A phenylalanine on a loop, close to a helix bearing a methionine, marks the site we are looking at on an anti-sigma factor antagonist from Spirochaetota. Our binder is a nanobody.

Here is the target: MDHLNITERQGDTYVMLEIIGTVNSYTYSDFQQRVYNLIERTNLVLDMARVSSLSSSGLGVLMSAVEIGQERGHRLYIMNPSEIVRMAIDSTGFPELFPIIRSLNEVR

And here is the starting design: QVQLVESGGALVQPGGSLRLSCAASGFTSSVYIVRWYRQAPGKEREWVAGILSVGGRTKYEDSVKGRFTISRDDARNTVYLQMNSLKPEDTAVYYCAKHDYGPDDEPKTYWGQGTQVTVSS

Residues are numbered sequentially along each chain. Every structure and effect comes from a computer model and its assessment of the interface, not from measurement. Each step makes substitutions in the current lead, the best nanobody so far.

## Step 1: I51P and Y101F

In CDR2, I51 only grazes the target's F94, while Y101 in CDR3 rests against target residues S56, L59 and M63. With both replaced, predicted binding is much weaker, so we keep the starting design. The model cannot place this variant reliably. Proline may distort the backbone, or the tyrosine hydroxyl may matter; we cannot separate the two.

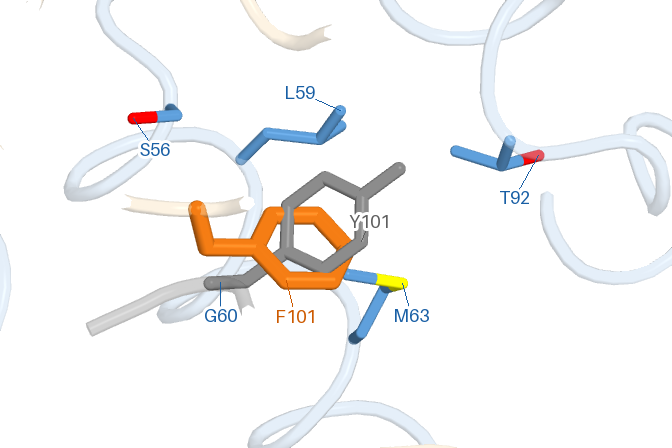
Y101F, with the old side chain gray, the new one orange, and target residues S56, L59, G60, M63 and T92 blue. Each close-up shows one of several predicted models, with close polar atoms joined by dashes; only those that persist from model to model count as bonds in the text.

## Step 2: G55L

G55 in CDR2 scarcely reaches E67 and Q70 on the target helix. With leucine, the modelled interface improves, and this becomes the current lead. L55 lies against both residues and makes a backbone hydrogen bond to E67, while several CDR3 contacts rearrange. The side chain probably covers helix surface that glycine leaves open.

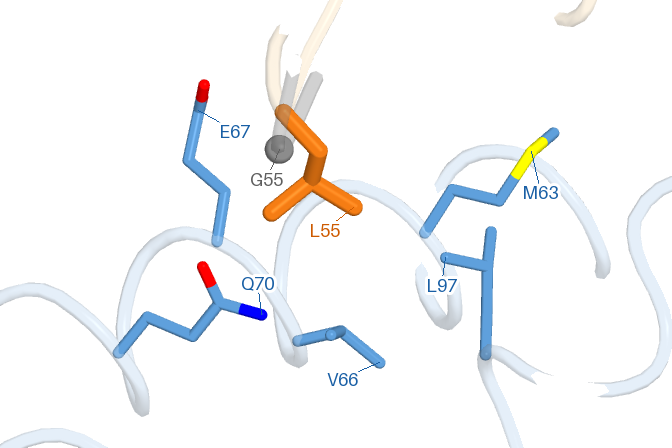
G55L beside target residues V66, E67 and Q70.

## Step 3: V31Y

Next, tyrosine replaces the CDR1 valine that touches the target's M63. The predicted effect is strongly negative, and valine stays. Y31 keeps M63 and adds a hydrogen bond to target S64, but the binder's L55 and H99 lose theirs. The large ring may push the nanobody out of position.

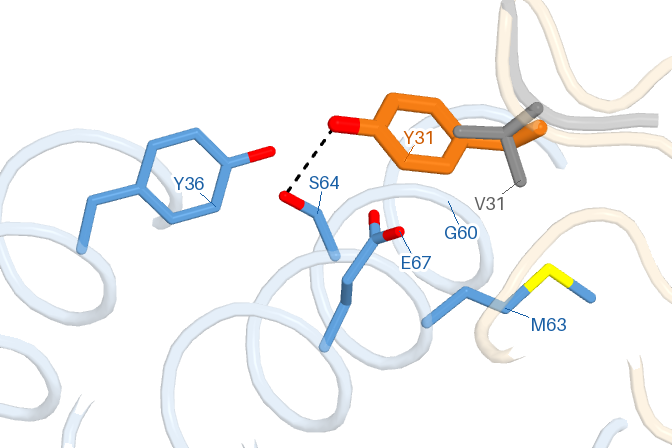
V31Y with target residues G60, M63 and S64.

## Step 4: I51A and L55G

Two side chains shrink: I51, at the fringe of target F94, and L55, against target E67 and Q70. Predicted binding is about the same, so the lead stands. A51 remains marginal, G55 largely releases the helix, and the binder's V31 and I33 gain contacts there. Alanine might offset the loss of leucine, though the contacts do not settle this.

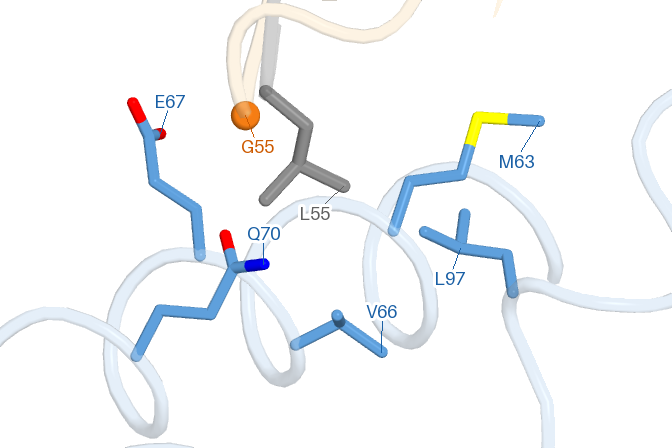
L55G facing target residues V66, E67 and Q70.

## Step 5: K108L

K108 in CDR3 has no lasting contact with the target. Leucine leaves the modelled interface essentially unchanged and is not carried forward. It finds no steady partner either, which probably explains the indifference.

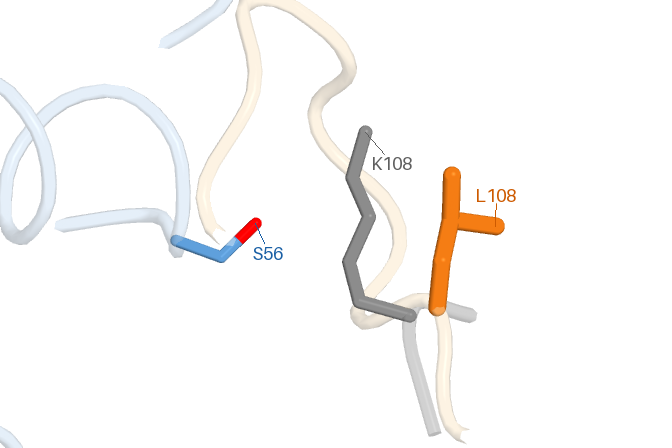
K108L and the target's S56.

## Step 6: Y101S

In the current lead, Y101 spans target residues S56, L59, G60, M63 and T92. The serine variant is expected to be a much weaker binder, and we retain tyrosine. No dependable binding arrangement emerges. Serine offers a hydroxyl but no ring, so the likely loss is the broad surface bridging these residues.

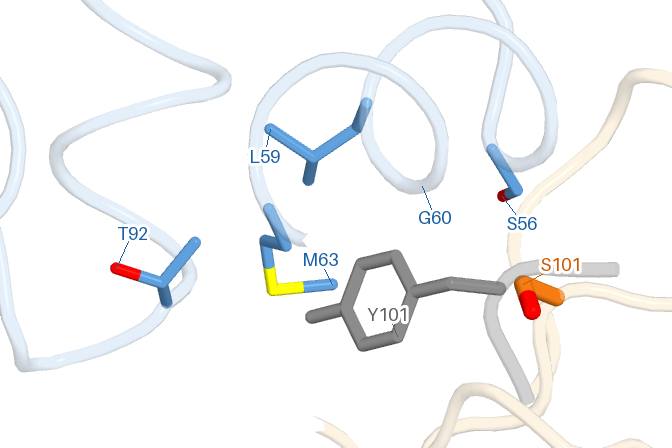
Y101S among target residues S56, L59, G60, M63 and T92.

## Step 7: L55Y

Now tyrosine takes the place of L55, against the target's E67 and Q70. The modelled interface deteriorates, so leucine remains. Y55 also reaches target V66 and L97, hydrogen bonding to Q70 and the V66 backbone, but binder H99 loses its bond to target S56. Accommodating the ring may cost more than the added contacts return.

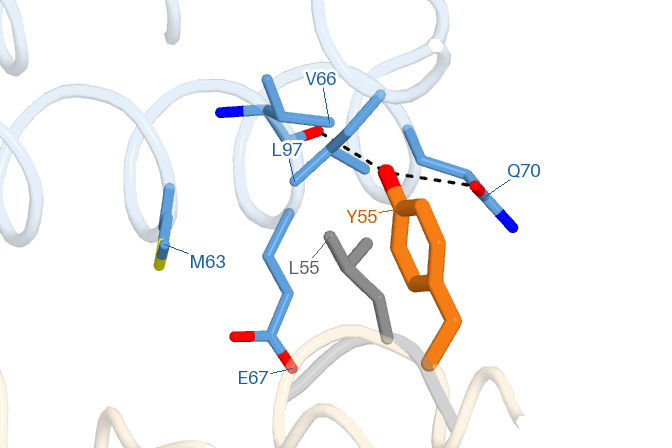
L55Y with target residues V66, E67, Q70 and L97.

## Step 8: L52A

L52 in CDR2 touches both M63 and F94 of the target. Trim it to alanine and predicted binding is stronger; the current lead now carries G55L and L52A. A52 keeps only F94, and binder V54 loses contact with target E67. A smaller residue may let the loop settle more comfortably, although the contacts alone do not show why.

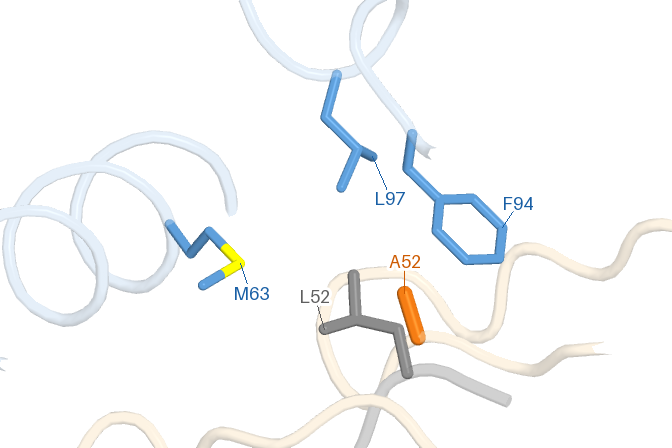
L52A near target residues M63, F94 and L97.

## Step 9: K108L

We return to K108, which still lacks a steady target partner in this lead. The predicted effect of leucine is neutral, and lysine stays. L108 likewise makes no lasting contact, and binder Y101 lets go of target T92 at no apparent cost.

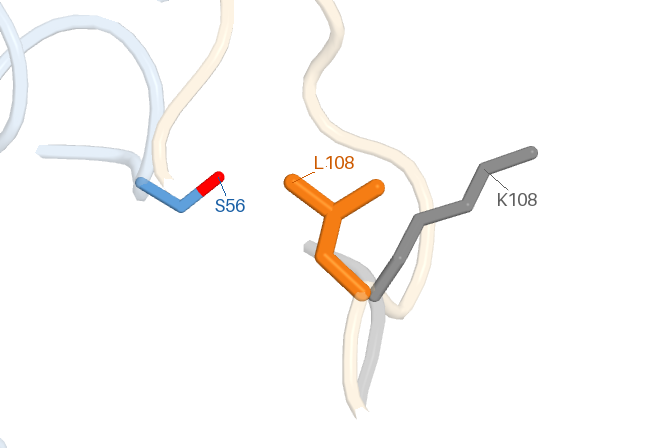
K108L shown with target S56.

## Step 10: V31H and V54E

Both valines touch the target's M63, and V54 also meets its V66 and L97. The modelled interface deteriorates sharply, and neither substitution is kept. H31 adds target G60 and a hydrogen bond to S64, whereas E54 loses V66 and L97 and sits near target E67. Repulsion between the glutamates is plausible, but so is crowding at position 31, as suggested for tyrosine.

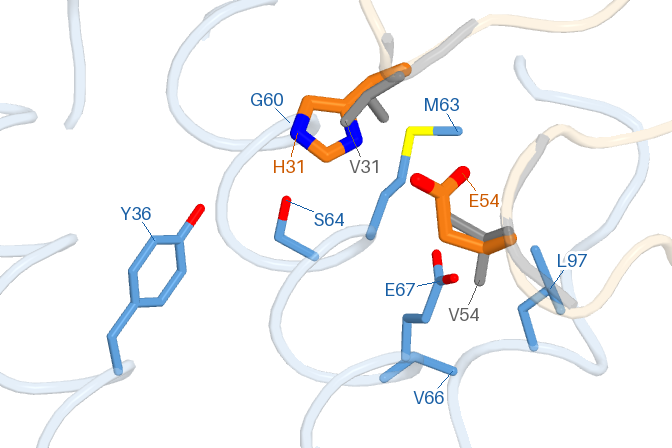
V54E and V31H with target residues M63, S64, V66, E67 and L97.

## Step 11: R57K

R57 in CDR2 leans on the target's F94 and L97. With lysine, predicted binding holds level, and the lead is unchanged. K57 makes the same contacts, presumably because both side chains have a long hydrocarbon stem.

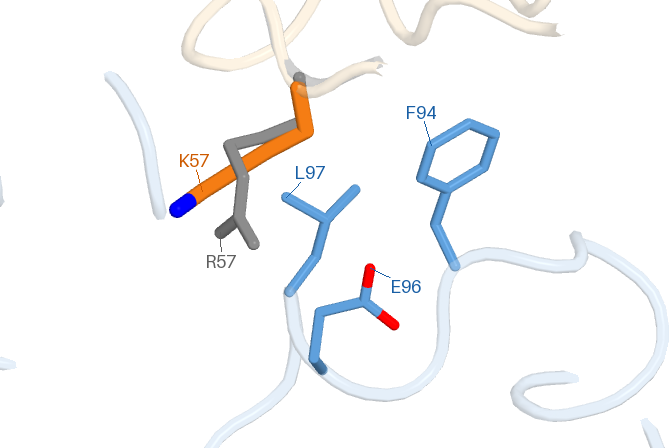
R57K beside target residues F94, E96 and L97.

## Step 12: R57L

Leucine now removes the charge from that same contact with target F94 and L97. The modelled interface is neither better nor worse, so arginine stays. L57 keeps both partners and also touches target E96. Nonpolar contact seems to be enough here.

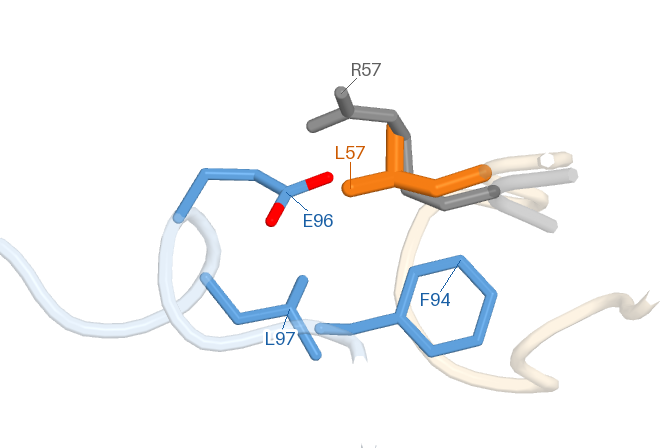
R57L beside target residues F94, E96 and L97.

## Step 13: S53L

S53 in CDR2 just brushes the target's E67. The leucine variant is expected to be a weaker binder and is set aside. L53 has no stable target contact, so it may leave a greasy group exposed or disturb the loop's shape.

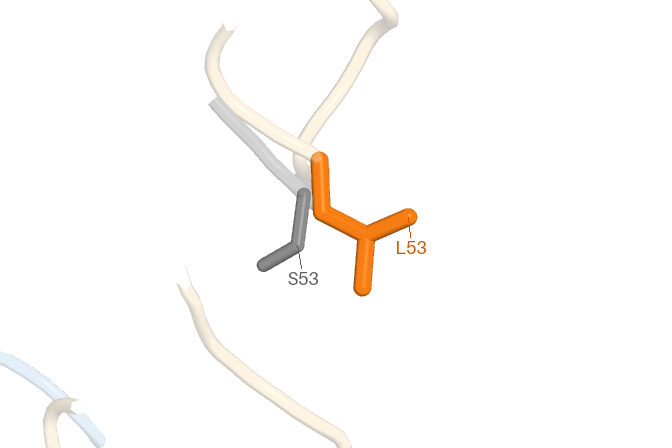
S53L, with no target residue near enough to draw.

## Step 14: I51L and K108L

I51 barely reaches target F94, and K108 has no regular partner. Changing both to leucine has a positive predicted effect, and both enter the current lead. L51 stays peripheral, L108 now meets target S56, and binder D105 gains a hydrogen bond to the target's S57 backbone. Since K108L alone is neutral in this background, I51L probably contributes, by itself or in combination.

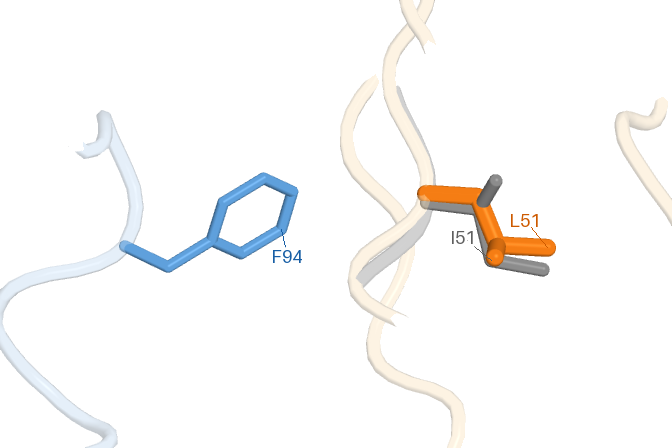
I51L and the target's F94.

## Step 15: S53K and H99S

S53 lies at the edge of target E67, while H99 in CDR3 hydrogen bonds to target S56. With both substituted, predicted binding hardly moves, and we keep the lead. K53 forms a salt bridge with E67, and S99 loses hold of the target. A gain and a loss may cancel, or neither may matter much.

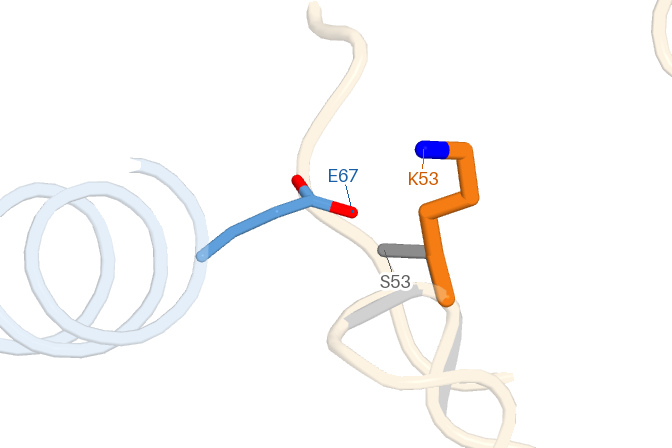
S53K and the target's E67.

## Step 16: A52W and D105N

A52 sits against target F94, and D105 in CDR3 hydrogen bonds to the target's S25, S55 and S57. Predicted binding is far weaker for this pair, which is dropped. W52 spreads across target M63, F94, L97 and F98, while N105 has no steady contact. Losing the serine network, wedging in a bulky ring, or both could be responsible.

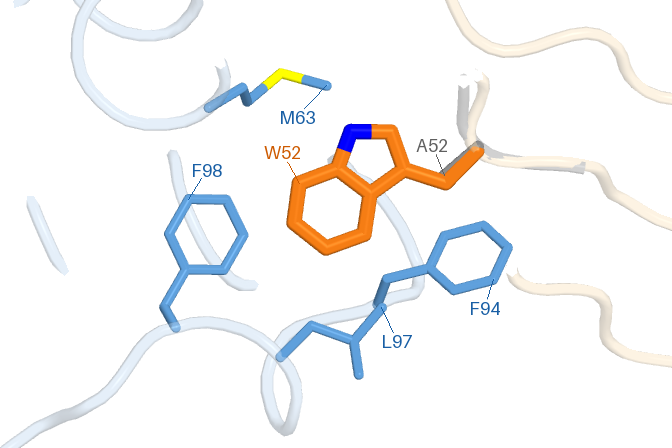
A52W among target residues M63, F94, L97 and F98.

## The overall lead

The best design in the series comes from step 14 and carries I51L, L52A, G55L and K108L. Its interface is modelled with confidence, and it is expected to be a much stronger binder than the start.

Its sequence is: QVQLVESGGALVQPGGSLRLSCAASGFTSSVYIVRWYRQAPGKEREWVAGLASVLGRTKYEDSVKGRFTISRDDARNTVYLQMNSLKPEDTAVYYCAKHDYGPDDEPLTYWGQGTQVTVSS

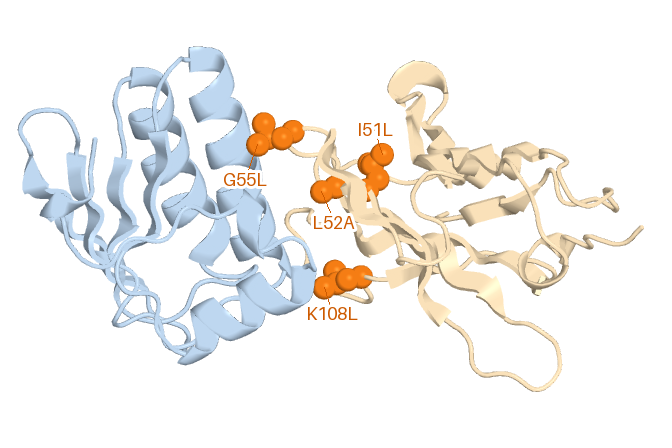
The final complex, with the target pale blue, the binder pale orange, and side chains that differ from the start as orange spheres.

So what does this target want? Around its M63 and F94, the predictions favor compact nonpolar side chains: the binder's V31, I33, A52 and V54. They favor leucine over tyrosine at position 55, where it finally lies against target V66, Q70 and L97. Binder position 57 accepts arginine, lysine or leucine, and leucines at 51 and 108 are favored together.

In CDR3, the predictions favor keeping the Y101 ring over target L59 and M63, and D105 among the target's serines, although the aspartate is never changed alone. The binder's R35 and K59 add hydrogen bonds to the target backbone, and K59 pairs with target E96, but neither is varied.

The predictions argue against tyrosine at binder position 31, leucine at 53 and serine at 101. Paired substitutions also cast suspicion on proline at 51, tryptophan at 52 and an acid at 54. Be wary of adding bulk just to gain contacts, because several variants that touch more residues locally are predicted to bind less well.